# Substitutions in a minibinder against a Brevundimonas Tat pathway signal protein

The target is a Tat pathway signal protein from Brevundimonas.

Target sequence: MLARRLFTAALIAASLGATLGATGLASAAAPEGQSRDGQNRRVRVHNQTGVVLQKLQAADVRTGEFSGDLLGGSPVATGSSTPVTIDDGQGGCLYDLRAELAGGQTLVRENINVCRIADYYLTR

Starting minibinder sequence: SEEERRIDILIAQLLKLFHVFIQLYNEKGKYMSDTDPLEKEVQRIHEEIQKLINESDGMTAKQFKKEKDKLAAEILRKMAEL

All structures and effects on binding are computed with a model, not measured.

Trial 1. The substitution H19V, in the binder's first helix, makes predicted binding much weaker than that of the starting design, which remains the incumbent. The histidine rests against target Y121, whereas the valine variant cannot be placed reliably on the target. A short, branched side chain probably cannot reach the tyrosine as the imidazole ring does.

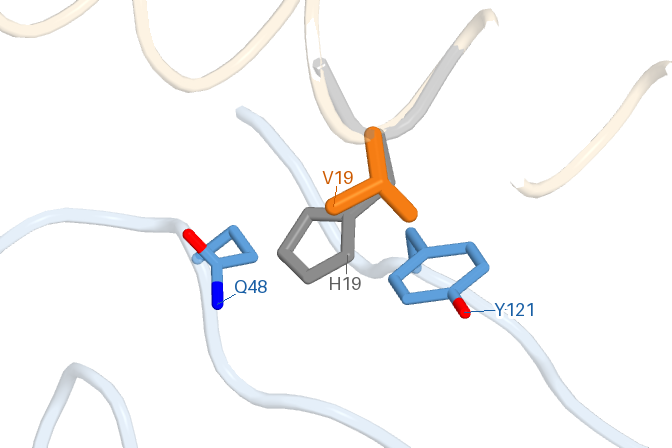
H19V laid onto the earlier design's pose, with the old side chain gray, the new one orange, and target Q48 and Y121 blue. Here and below, any dashes link polar atoms that lie close in one sampled model; the description keeps to bonds found in a majority of the models.

Trial 2. H46L, in the second helix, is predicted to be very harmful. Binder H46 lies against target Y120, and with leucine the model finds no convincing arrangement of the complex. Leucine offers hydrophobic surface but cannot form side-chain hydrogen bonds, which suggests that polarity or shape matters here.

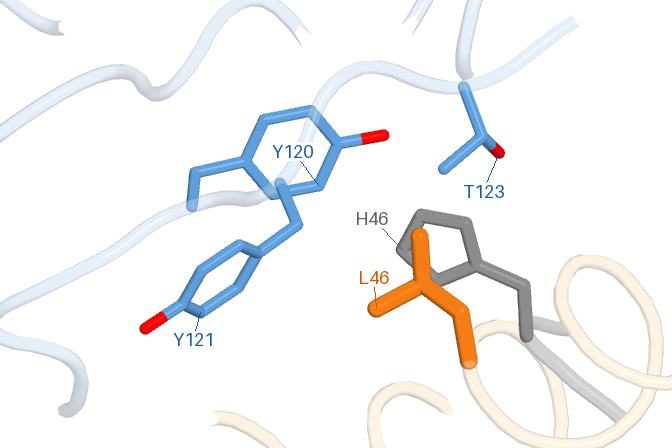
H46L with target Y120, Y121 and T123.

Trial 3. With H46F, predicted affinity is lower. Phenylalanine keeps the contact with target Y120 and extends to Y121, which also gains a hydrogen bond from binder H19 and contact with binder I22. However, I22 leaves target T123, and binder Q50 leaves target I112. The larger, nonpolar ring may fit only at its neighbors' expense.

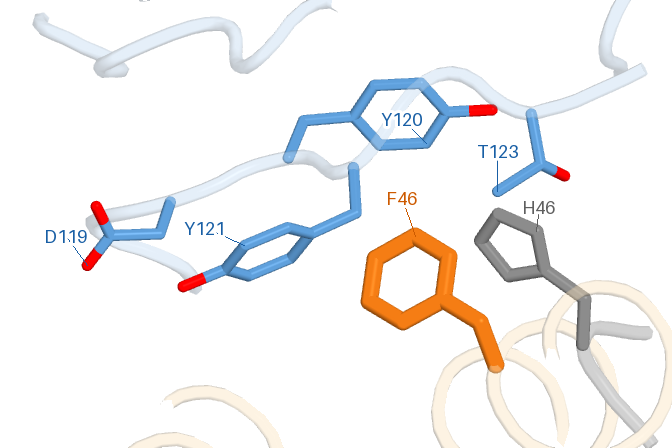
H46F with target D119, Y120, Y121 and T123.

Trial 4. I22N, in the first helix, is predicted to impair binding severely. The isoleucine sits against target loop residues Q48 and T123, while the variant has no dependable binding mode. Although both target residues are polar, their side chains also present carbon surface, which isoleucine probably covers better than asparagine can.

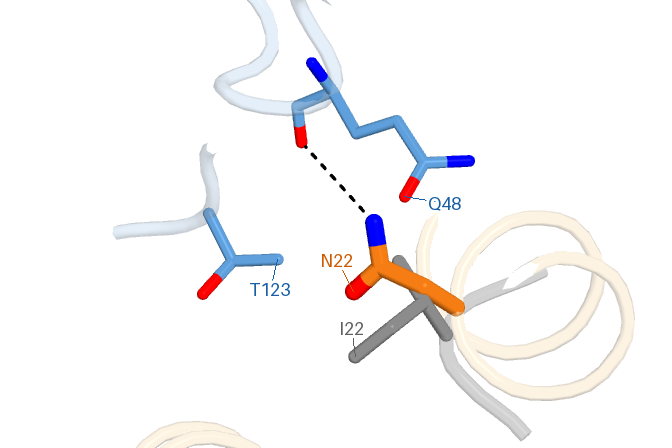
I22N with target Q48 and T123.

Trial 5. The Q23H variant is inferior by the score. Binder Q23, in the first helix, only grazes target Q48, and histidine makes no consistent contact at all. The flexible glutamine may reach the target's amide more easily, though so light a contact is a thin explanation.

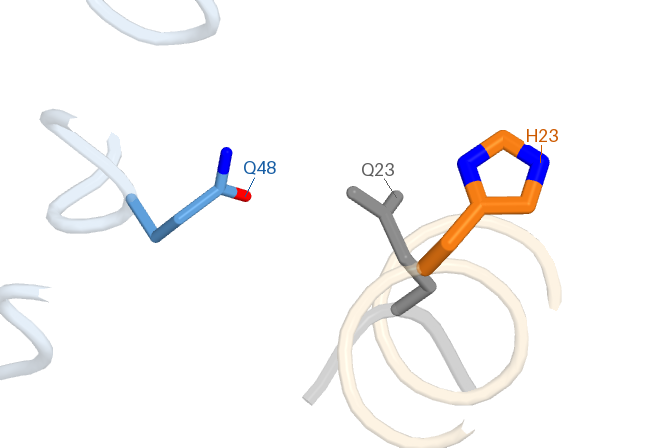
Q23H with target Q48.

Trial 6. N26L makes predicted binding much stronger, and the variant becomes the incumbent. In the first helix, asparagine scarcely reaches target Q48, but leucine settles against it, and binder I22 gains contact with target Y121. Leucine plausibly extends the helix's hydrophobic face by a turn, and its greater preference for helical structure may also help.

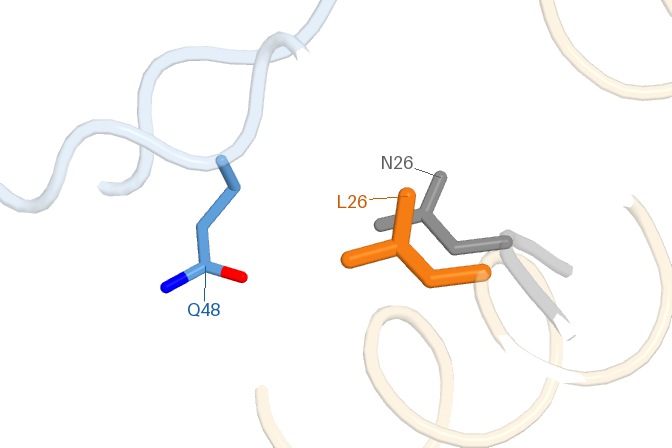
N26L with target Q48.

Trial 7. E39W, made on the incumbent carrying L26, lowers predicted affinity sharply. The glutamate, in the second helix, brushes target R124; with tryptophan, the binder's placement becomes uncertain. Losing a negative charge near the arginine could be responsible, as could the bulk of the indole ring.

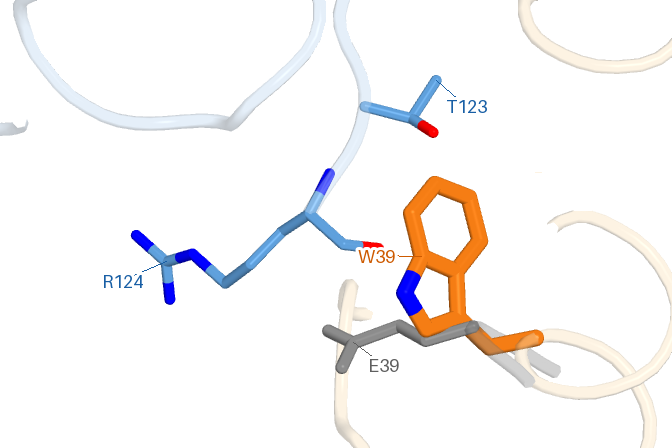
E39W laid onto the earlier design's pose, with target T123 and R124.

Trial 8. E55K+E74K is predicted to be helpful, and both substitutions join L26 in the incumbent. These positions, in the second and third helices respectively, have no lasting contact with the target before or after, so contacts do not explain the gain. The charge reversals might alter electrostatics within the binder, but neither can be credited separately.

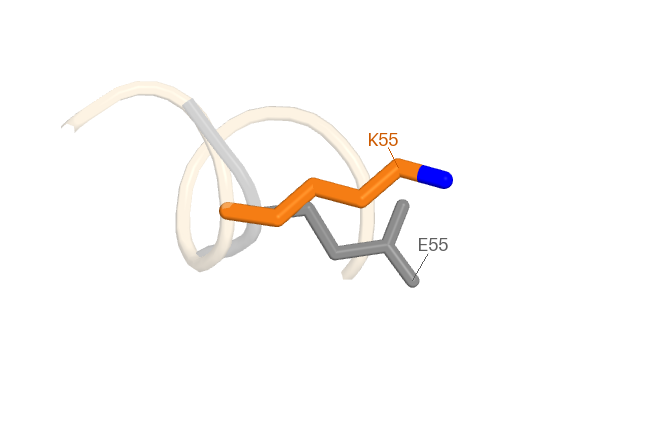
E55K, with no target residue close enough to be drawn.

Trial 9. Predicted binding is much weaker with I7E+N54T. Binder I7, in the first helix, lightly touches target R116, while binder N54, in the second, hydrogen-bonds to the backbone of target N111. The variant yields no trustworthy complex. Threonine may be too short to preserve that bond, but its effect cannot be separated from that of the new glutamate.

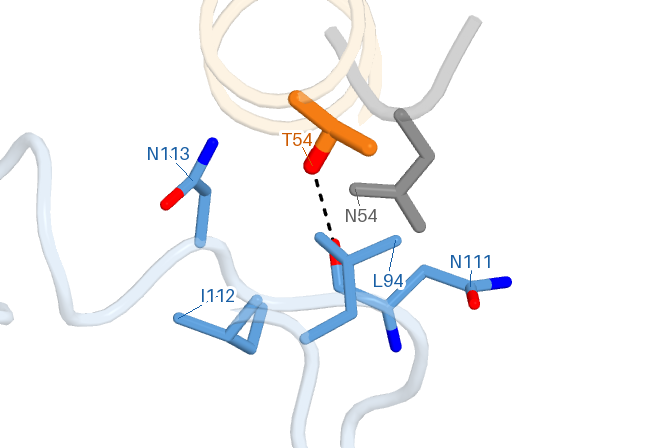
N54T with target L94, N111, I112 and N113.

Trial 10. E39W, now tried alongside the added lysines, is again predicted to be very harmful. In this incumbent binder E39 lies directly against target R124, and the tryptophan variant once more lacks a reliable placement. An acidic side chain appears to suit this neighborhood better than a large aromatic one.

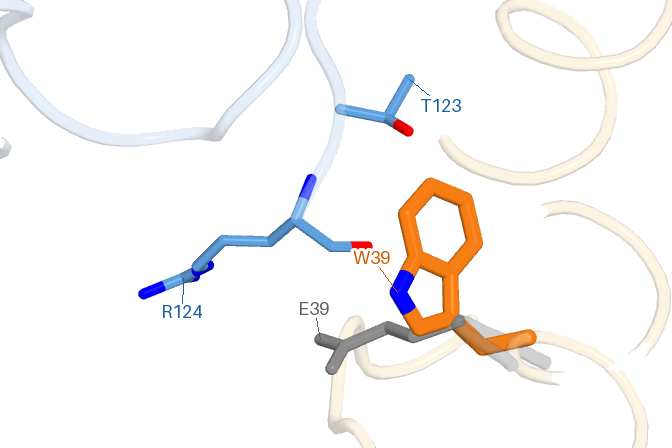
E39W superimposed on the earlier design's pose, with target T123 and R124.

Trial 11. D57K, in the loop after the second helix, is far inferior by the score. The aspartate forms a salt bridge with target R116, whereas lysine finds no stable partner on the target. Unlike the charge reversals in trial 8, this one removes a direct attraction and probably replaces it with repulsion.

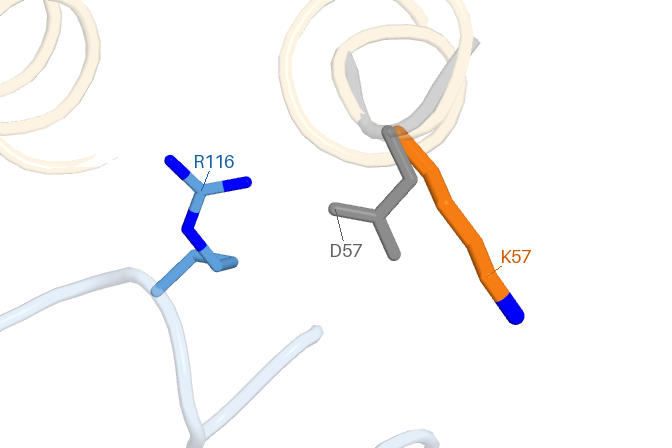
D57K with target R116.

Trial 12. H46N is predicted to improve binding and is carried forward. Where histidine leans on target Y120, asparagine hydrogen-bonds to target T123 and the backbone of Y121. Binder H19 gains a hydrogen bond to target Y121, and binder Q50 meets target Y120. In exchange, binder I22 and E39 lose their packing against target T123 and R124, respectively, and binder Q23 loses a hydrogen bond to target Q48. Given the results with leucine and phenylalanine, a compact amide seems the best match for the polar groups along this target strand.

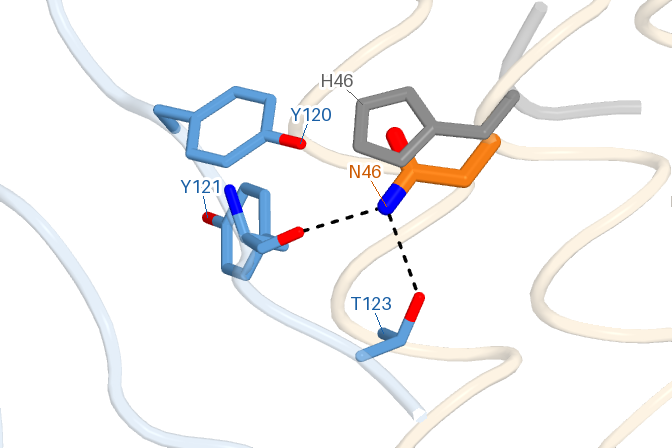
H46N with target Y120, Y121 and T123.

Trial 13. E4G+Q23N leaves predicted affinity essentially unchanged, and the incumbent stays. Near the start of the first helix, glutamate's glancing contact with target R116 gives way to a hydrogen bond from the glycine backbone. At binder position 23, asparagine loses the faint contact with target Q48. Both substitutions may be nearly neutral, or their effects may cancel.

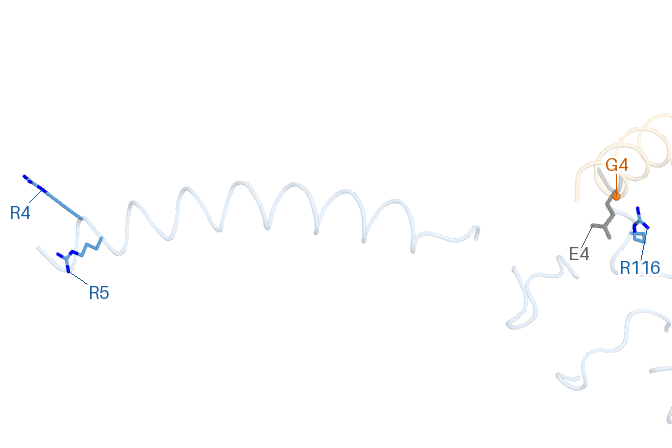
E4G with target R4, R5 and R116.

Trial 14. On the incumbent carrying N46, E39W makes predicted binding much weaker. Glutamate skims target R124, but tryptophan lies against target Q48 instead. Binder M32 also reaches Q48, and binder Q43 gains packing with target T123 and a hydrogen bond to the R124 backbone, while binder V42 loses T123. The indole seems to force a rearrangement whose new contacts do not repay its cost.

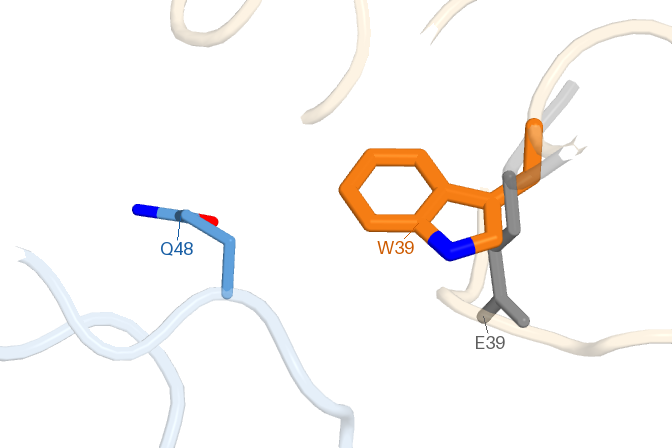
E39W with target Q48, the old binder laid onto the new pose.

Trial 15. I7N+I22N is predicted to be harmful. Binder position 7 remains in marginal contact with target R116. At position 22, asparagine keeps target Q48 but loses Y121, while binder L26 regains packing against Q48 that has lapsed in the incumbent. Reduced hydrophobic cover of the tyrosine is a plausible cause, in keeping with trial 4, although I7N may contribute.

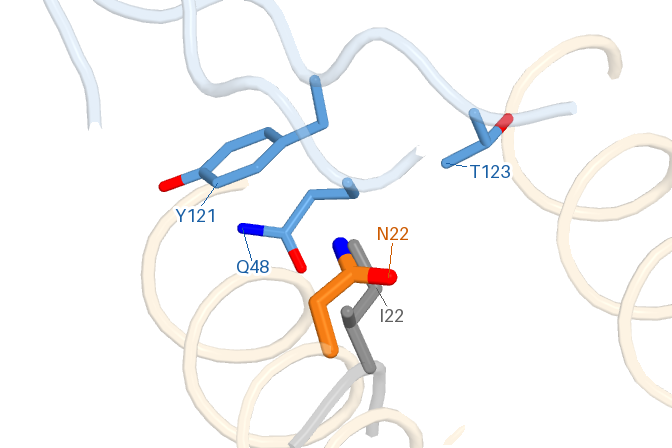
I22N with target Q48, Y121 and T123.

Trial 16. With Q50I+I53F, both in the second helix, predicted affinity is far lower. Binder Q50 lies across target I112 and Y120, and binder I53 meets target I117; the variant cannot be positioned with confidence. Branching at 50 or a large ring at 53 may spoil the fit to this hydrophobic patch, but the trial does not distinguish them.

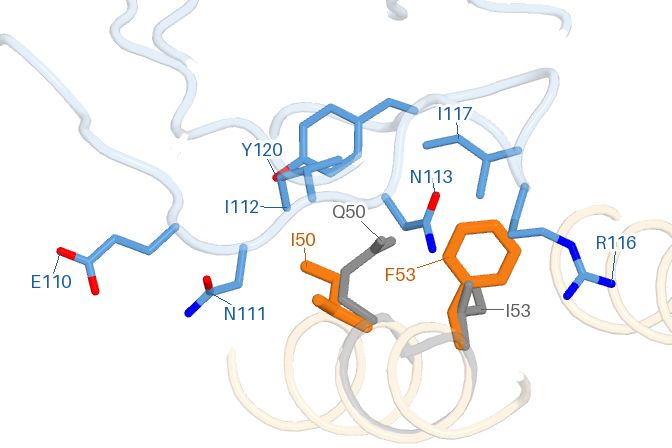
Q50I+I53F laid onto the earlier design's pose, with target E110, N111, I112, N113, R116, I117 and Y120.

Trial 17. I11D, in the first helix, is predicted to impair binding greatly. Isoleucine rests against target R116, but aspartate holds no contact despite its complementary charge. Binder L15 loses target I117, and binder H19 loses its hydrogen bond to target Y121. Farther along, binder I22 and Q23 recover contacts with target T123 and Q48, respectively, suggesting that the helix shifts without its nonpolar support.

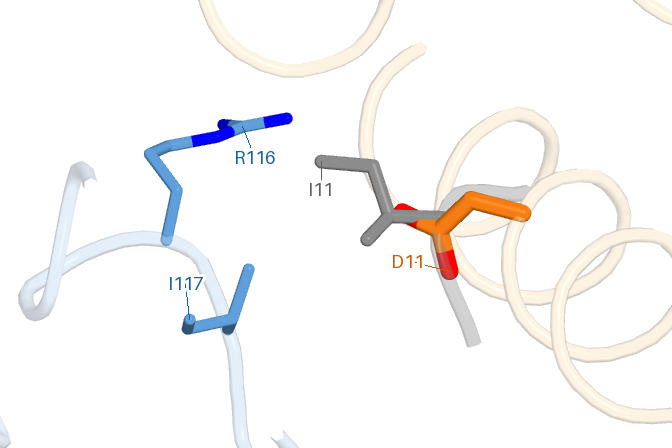
I11D with target R116 and I117.

Trial 18. S56Q, at the end of the second helix, is inferior by the score. Glutamine hydrogen-bonds to target R116 as serine does and adds packing against it, but the salt bridge from binder D57 disappears. The small serine probably leaves room for the aspartate to share the arginine.

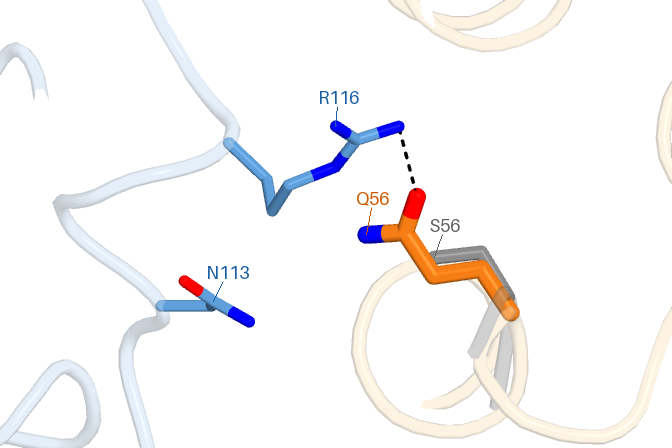
S56Q with target N113 and R116.

Trial 19. Predicted binding is much weaker with I11E. Glutamate replaces isoleucine's packing against target R116 with a salt bridge, yet binder D57 loses its own bridge to that residue. As with aspartate, binder L15 parts from target I117, and binder H19 no longer hydrogen-bonds to target Y121. The shared losses suggest that position 11 needs hydrophobic surface, whether or not an acid can reach the arginine.

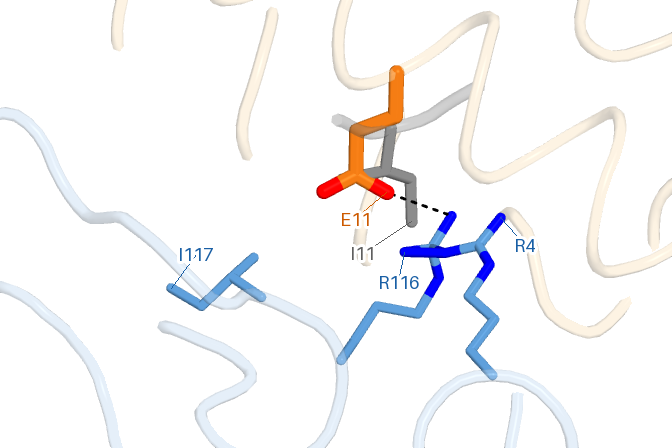
I11E with target R4, R116 and I117.

The best design overall is the incumbent from trial 12, carrying N26L+H46N+E55K+E74K. Its predicted binding is much stronger than that of the starting design, and its interface is modelled with confidence.

Final sequence: SEEERRIDILIAQLLKLFHVFIQLYLEKGKYMSDTDPLEKEVQRINEEIQKLINKSDGMTAKQFKKEKDKLAAKILRKMAEL

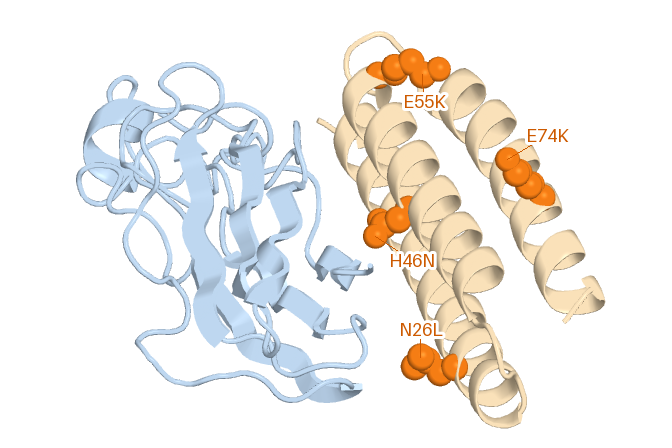
The whole final complex, with the target pale blue, the binder pale orange, and side chains that differ from the start as orange spheres.

The predictions favor a binder whose first two helices cover the target from R116 to T123. Around target R116, they favor salt bridges from binder D8 and D57, a small hydrogen-bonding side chain at 56, and a hydrophobic one at 11. Nearby, binder L15 and I53 cover target I117, binder Q50 spans target I112 and Y120, and binder N54 bonds to the backbone of target N111.

Target Y121 is surrounded by binder L15, F18, H19 and I22, and its backbone is best met by asparagine at 46, which joins binder V42 and Q43 at target T123. Leucine is favored at binder position 26, although its packing against target Q48 does not persist, and lysines at 55 and 74 are favored as a pair without direct contact.

The predictions disfavor acids at binder position 11, valine at 19, asparagine at 22, histidine at 23, tryptophan at 39, large nonpolar residues at 46, glutamine at 56 and lysine at 57, as well as the pairs I7E+N54T and Q50I+I53F. A new contact, even a salt bridge, has to be weighed against the contacts it displaces.